The target is the bacterial peptide methionine sulfoxide reductase MsrA.

Target sequence: MNKTEKAVFGGGCFWCTEAIFKRVKGVVSVTPGYAGGEVPHPTYEQVCRGTTGHAEVIEVEYDPQVVSYADLLQVFWYAHDPTTLDRQGNDIGKQYRSIILYASEEQKKQAEASLKNADQSGMFQKPIVTRVEKLEAFFPAEDYHMDYFANNPDQPYCRAVISPKVQHFLRDHMDVLKESD

Starting nanobody, numbered sequentially along the chain: EVQLVESGGGLVQPGGSLRLSCAASGFTFIYRDVIGWVRRAPGKGEELVARLFPFVGETSYADSVKGRFTISADISKNTAYLQMNSLRVEDTAVYYCAKGDIAYYGDDNYFDYWGQGTLVTVSS

All structures and effects on binding described here are computed from predictions of the interface, not measured.

## Trial 1: position 32

The first substitution is R to G at position 32, in the binder's CDR1. In the starting design, which serves as the first baseline, R32 lies against target W15 and Y96, hydrogen bonds to Y44 and Y96, and forms a salt bridge with D91. The modelled interaction gets much weaker. The variant cannot be placed reliably on the target, plausibly because glycine leaves this largely aromatic pocket empty.

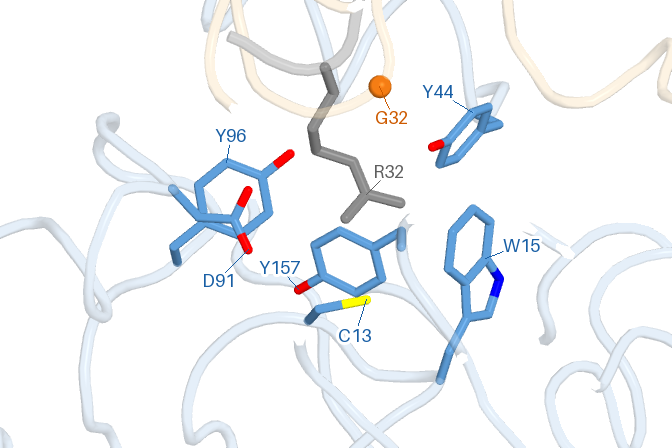
R to G at position 32, overlaid on the baseline pose, with the old side chain in gray, the new residue in orange and target residues, including W15, Y44, D91 and Y96, in blue. The close-ups each come from a single predicted structure, whose polar contacts are dashed; the discussion ignores those that don't recur across predictions.

## Trial 2: position 103

In CDR3, A103 sits against target W15 and Y44, and its backbone hydrogen bonds to Y148. Substituting A to R at position 103 is predicted to diminish binding. No dependable arrangement of the complex emerges, but arginine is probably too long for the space beside these rings.

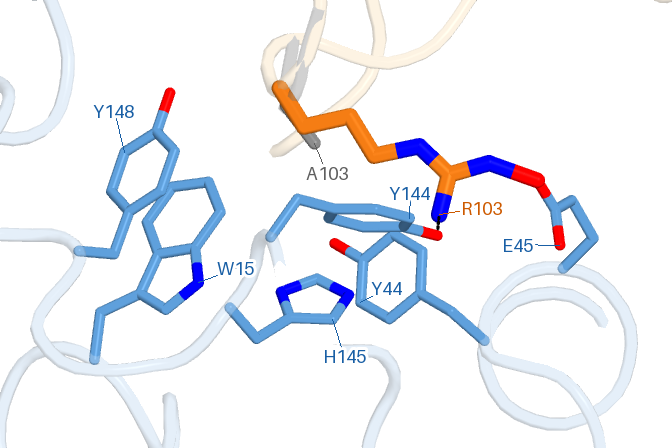
A to R at position 103, near target W15, Y44, Y144 and Y148.

## Trial 3: positions 30 and 105

This trial pairs I to V at position 30 with Y to I at position 105. Binder I30 only grazes target C48 and R49, while Y105 rests on Q155 and P156. The modelled interaction weakens, and the binding geometry becomes uncertain. Losing a flat ring against the target's proline could be responsible, although neither substitution is tested alone.

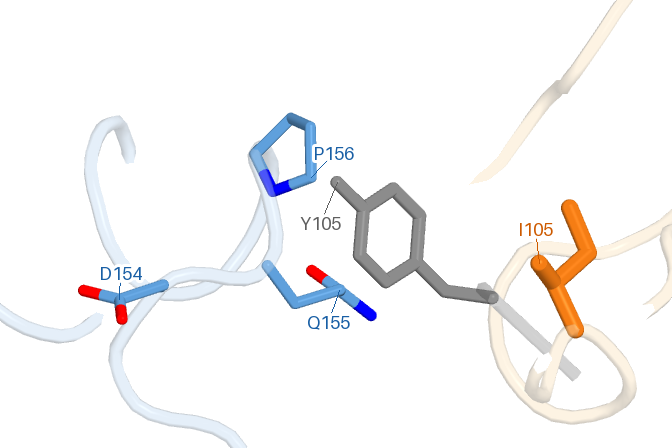
Y to I at position 105, beside target D154, Q155 and P156.

## Trial 4: position 31

The substitution Y to N at position 31 replaces a CDR1 ring that leans on target N90. It is predicted to boost binding, and the variant becomes the baseline. N31 touches both N90 and Y157 of the target, while binder R32 switches its salt bridge from target D91 to target E56. A compact amide may fit more easily against this polar loop.

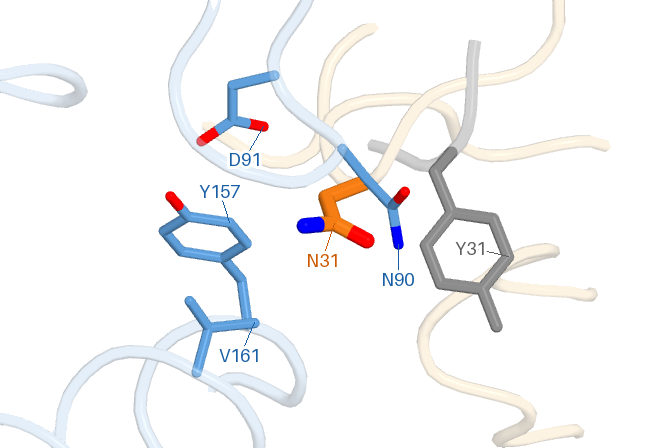
Y to N at position 31, with the earlier binder overlaid on the new pose near target N90, D91 and Y157.

## Trial 5: positions 32 and 102

Here R to K at position 32 accompanies I to T at position 102. R32 occupies the aromatic pocket, and I102 contacts target W15, Q155 and Y157, with backbone hydrogen bonds to Y148 and Q155. Predicted binding is essentially unchanged, so the baseline stays. K32 keeps the hydrogen bonds to target Y44 and Y96 and the salt bridge to E56, suggesting that lysine can stand in for arginine here. T102 retains the backbone bonds and trades nonpolar contact for a further hydrogen bond to Q155.

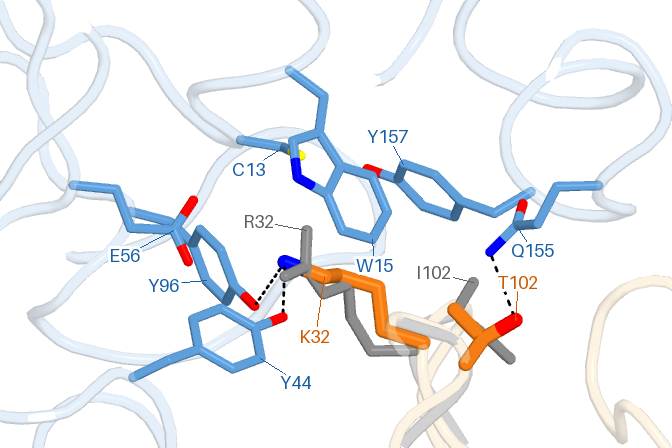
R to K at position 32 and I to T at position 102, among target W15, Y44, E56, Y96 and Q155.

## Trial 6: positions 30 and 105

The substitutions are I to L at position 30 and Y to F at position 105. In this baseline, I30 brushes target N90 and I92, and Y105 lies on Q155 and P156. The modelled interaction holds steady, and neither is kept. L30 settles against target I92, while F105 preserves the tyrosine's contacts, which suggests that the ring matters more than its hydroxyl.

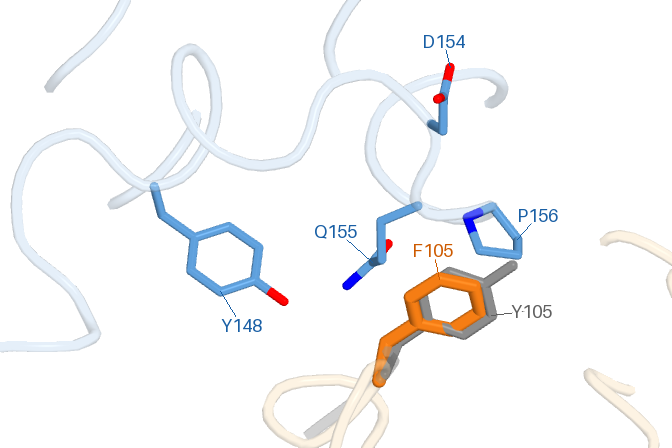
Y to F at position 105, beside target Y148, Q155 and P156.

## Trial 7: position 32

With R to W at position 32, the binder exchanges a residue that contacts target W15 and D91, hydrogen bonds to Y44 and Y96, and pairs with E56. Predicted binding falls sharply. There is no reliable pose to inspect, but a broad, rigid indole probably cannot follow the path of a slender, flexible chain.

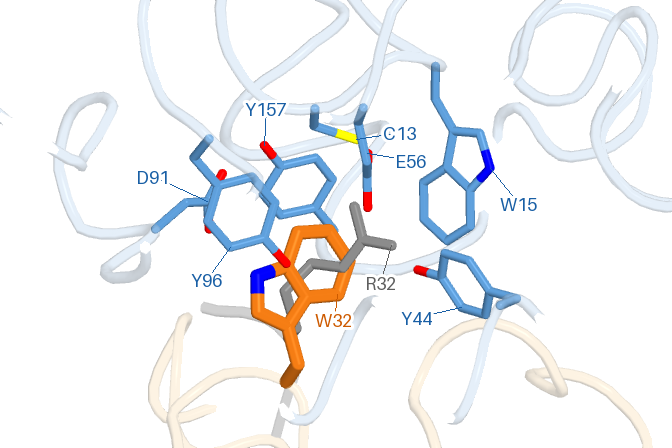
R to W at position 32, among target W15, Y44, E56 and Y96.

## Trial 8: position 32

Next, R to A at position 32 puts a methyl group where arginine reaches target W15, Y44, E56, D91 and Y96. The modelled interaction becomes far weaker, with no well-defined placement of the binder. Since alanine lacks glycine's unusual backbone freedom, the missing side chain is the likelier explanation for both variants.

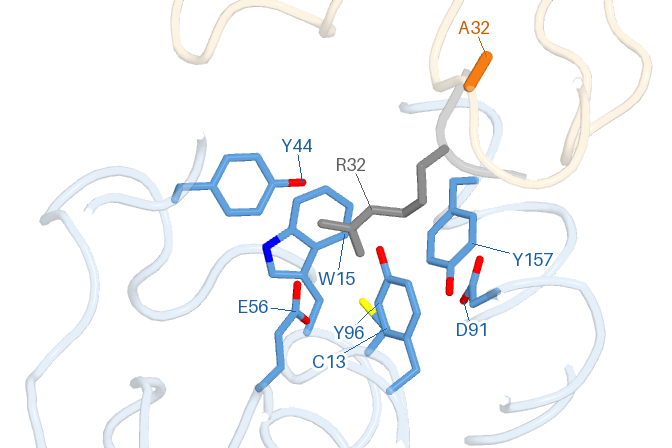
R to A at position 32, overlaid on the baseline pose near target W15, Y44, E56 and Y96.

## Trial 9: positions 32 and 105

This variant combines R to D at position 32 with Y to G at position 105. R32 lies by the target's acidic E56 and D91, and Y105 covers Q155 and P156. Together they are predicted to diminish binding greatly, and the pose is unresolved. Aspartate would bring a short, negative side chain to an acidic site, and glycine removes a ring, so either could contribute.

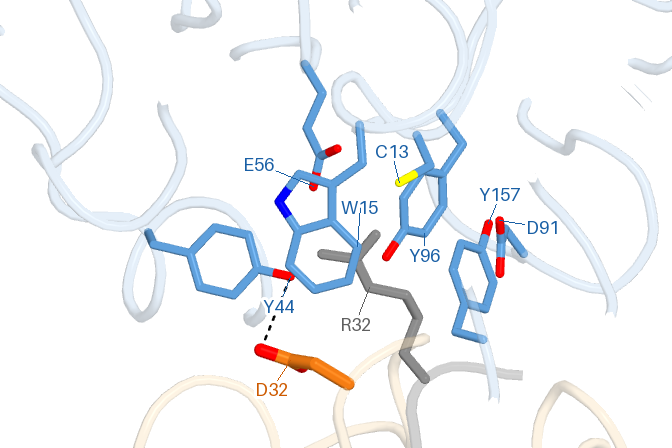
R to D at position 32, near target Y44, E56, D91 and Y96.

## Trial 10: positions 55 and 104

F to N at position 55, in CDR2, is made alongside Y to H at position 104. F55 scarcely reaches target N90, whereas Y104 rests on Y144 and hydrogen bonds to it and to E45. The modelled interaction gets stronger, and both substitutions enter the baseline.

N55 hydrogen bonds to target D91, makes a backbone hydrogen bond with N90 and touches Y157, while H104 stays against Y144. Binder R32 loses target W15 and E56 and pairs with D91 again. Asparagine appears well matched to the polar loop, though its share of the gain cannot be separated from histidine's.

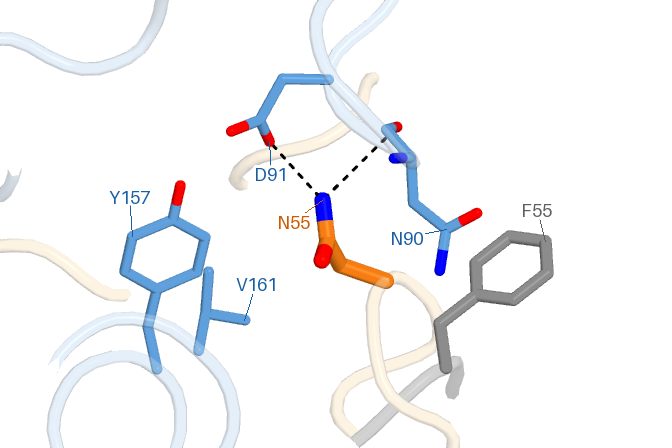
F to N at position 55, near target N90, D91, Y157 and V161.

## Trial 11: positions 32 and 102

The next pair is R to M at position 32 and I to Q at position 102. R32 now contacts target C13, D91, Y96 and Y157, and I102 meets W15, Q155 and P156. Computed binding stays about level, and the baseline is retained. M32 lies against target W15, Q102 adds hydrogen bonds to Y148 and Q155, and binder N55 loses its bonds to the polar loop. A long, flexible chain at position 32 may suffice without a charge, unless the glutamine is masking a loss.

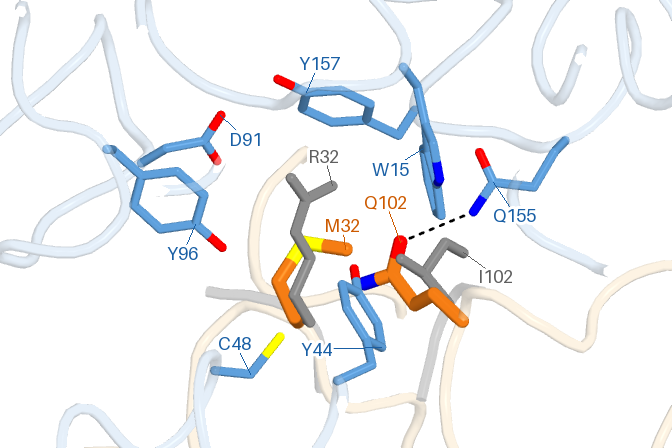
R to M at position 32 and I to Q at position 102, among target W15, D91, Y96 and Q155.

## Trial 12: position 53

Binder F53, in CDR2, sits against target Y157. With F to W at position 53, the modelled interaction gets weaker. W53 contacts target P156 instead, binder I102 loses its packing against Q155 and P156, and N55 loses its backbone bond with N90. The larger ring seems to displace its neighbours.

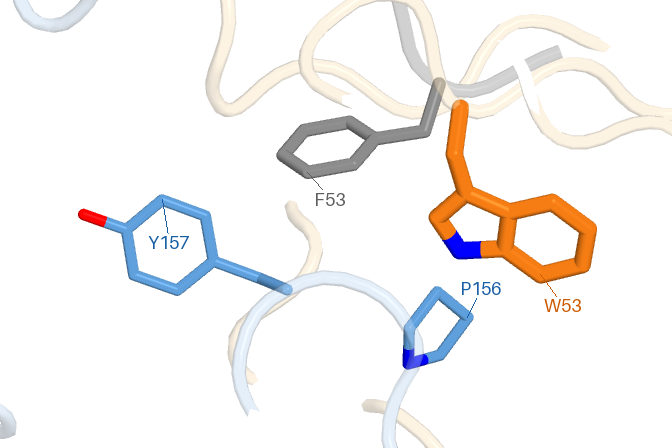
F to W at position 53, beside target P156 and Y157.

## Trial 13: position 55

N to I at position 55 replaces the amide that bonds with target N90 and D91 and touches Y157. This substitution is predicted to diminish binding. I55 merely rests on N90, and binder F53 loses target Y157, although binder N31 gains contact with N90. Isoleucine's side chain cannot hydrogen bond, which supports the inference that this site prefers a polar group.

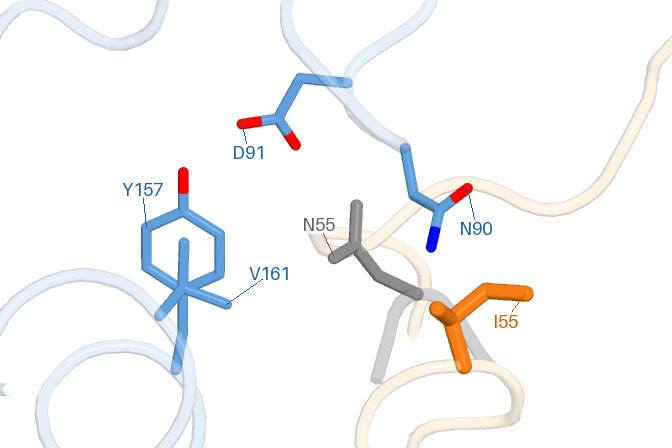
N to I at position 55, near target N90, D91 and Y157.

## Trial 14: positions 101 and 113

Two CDR3 substitutions come together, D to L at position 101 and Y to R at position 113. D101 makes only glancing contact with target Y44 and C48, and Y113 has no consistent partner. Predicted binding improves, and both are carried forward.

L101 nestles against target Y44 and E45, while R113 just reaches E45. Elsewhere, binder T28 and N31 gain hydrogen bonds to target R49 and D91, respectively, and N55 loses its backbone bond with N90. Better coverage of Y44 and a more positive charge near E45 are both plausible causes.

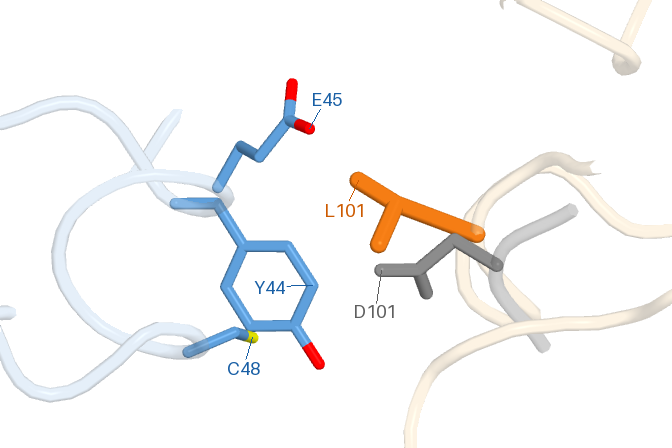
D to L at position 101, beside target Y44, E45 and C48.

## Trial 15: position 58

E to D at position 58 shortens a CDR2 side chain that touches target P156 and forms a salt bridge with R159. The modelled interaction strengthens, making this variant the baseline. D58 keeps both contacts, binder F53 gains target Q155, and N31 loses its bond to D91. These small shifts do not clearly explain the gain.

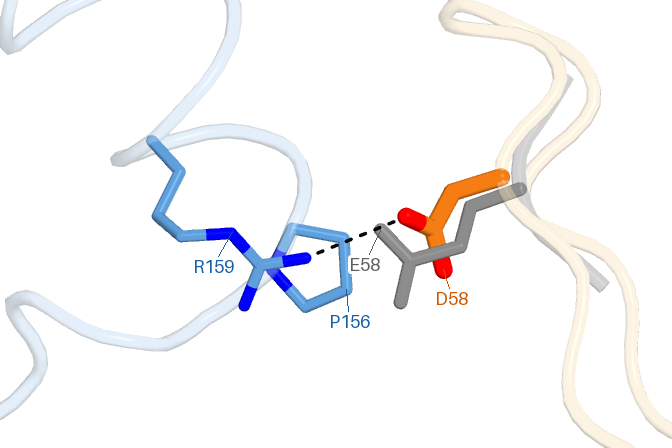
E to D at position 58, beside target P156 and R159.

## Trial 16: positions 31 and 56

N to Y at position 31 restores the starting residue, together with V to I at position 56. N31 hydrogen bonds to the backbone of target N90, and binder V56 contacts Y157 and A160. There is no appreciable change in predicted binding, and the baseline stands. Y31 finds no stable partner, I56 adds target P156, and binder D58 loses its salt bridge. The extra nonpolar contact may offset the losses.

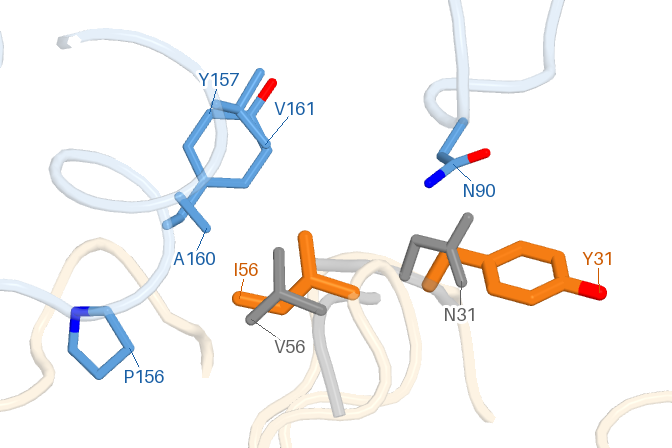
V to I at position 56 and N to Y at position 31, near target N90, P156, Y157 and A160.

## Trial 17: positions 58 and 103

This trial joins D to W at position 58 with A to T at position 103. D58 touches target P156 and pairs with R159, while A103 fits against W15 and Y44. The modelled interaction is much weaker. W58 keeps P156 but has no salt bridge, and T103 extends to target Y144, which binder H104 no longer touches. R32 also loses its hydrogen bond to target Y96. The lost charge pair, crowding around position 103, or both may be responsible.

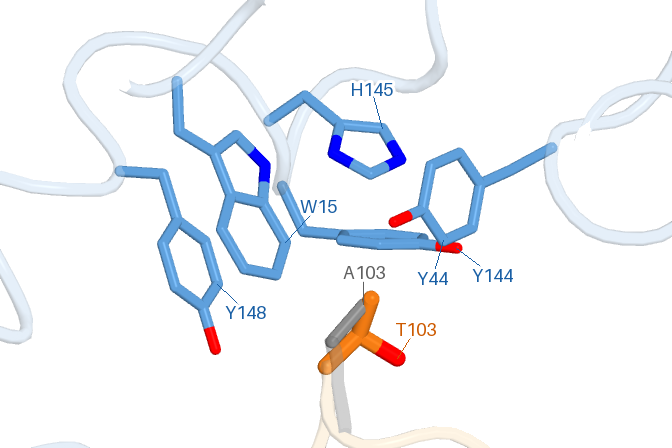
A to T at position 103, among target W15, Y44, Y144 and Y148.

## Trial 18: positions 32 and 53

R to K at position 32 is now combined with F to Q at position 53. R32 contacts target C48, pairs with D91 and hydrogen bonds to Y96 and Y157, while F53 lies on Q155 and P156. The pair is predicted to diminish binding severely. K32 touches C48 and Y157 without arginine's polar bonds, and Q53 keeps only P156. Lysine's tolerance in trial 5 points toward the lost ring, but the baseline differs, so lysine may also contribute.

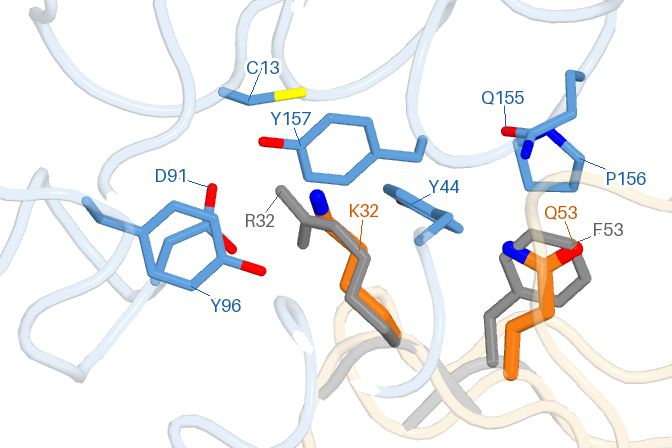
R to K at position 32 and F to Q at position 53, among target D91, Y96, Q155, P156 and Y157.

## The final design and what the target favors

The best design overall comes from trial 15: EVQLVESGGGLVQPGGSLRLSCAASGFTFINRDVIGWVRRAPGKGEELVARLFPNVGDTSYADSVKGRFTISADISKNTAYLQMNSLRVEDTAVYYCAKGLIAHYGDDNYFDRWGQGTLVTVSS

It differs from the start by N31, N55, D58, L101, H104 and R113. Its interface is modelled with confidence, and its predicted binding is far stronger.

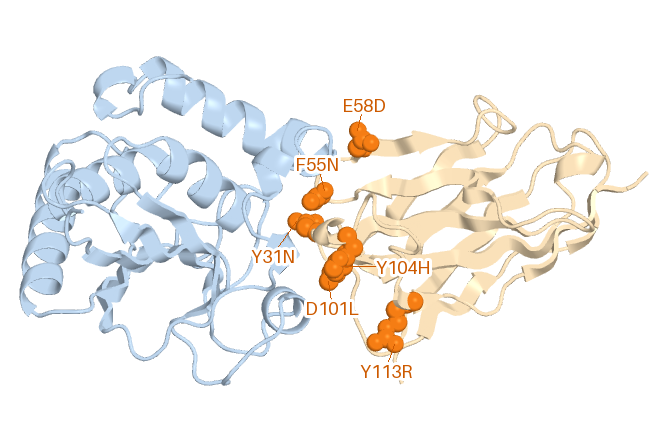
The final complex, with the target in pale blue, the binder in pale orange and side chains that differ from the start as orange spheres.

The predictions favor a long, flexible side chain at binder position 32, reaching toward target D91, Y96 and Y157. Arginine serves throughout, whereas lysine and methionine hold level only in variants that also have a polar residue at 102. Along target Q155 and P156, the favored binder offers phenylalanine at 53, an aromatic ring at 105 and backbone hydrogen bonding from 102. Asparagine suits the N90 loop at 55 and, less decisively, at 31, and aspartate at 58 suits target R159. Near target Y44, E45 and Y144, the predictions favor alanine at 103 along with L101, H104 and R113, though these last three are supported only by paired substitutions.

They disfavor short side chains or tryptophan at 32, tryptophan at 53, isoleucine at 55 and arginine at 103. On the less direct evidence of paired substitutions, they also argue against removing the rings at 53 and 105 or the negative charge at 58.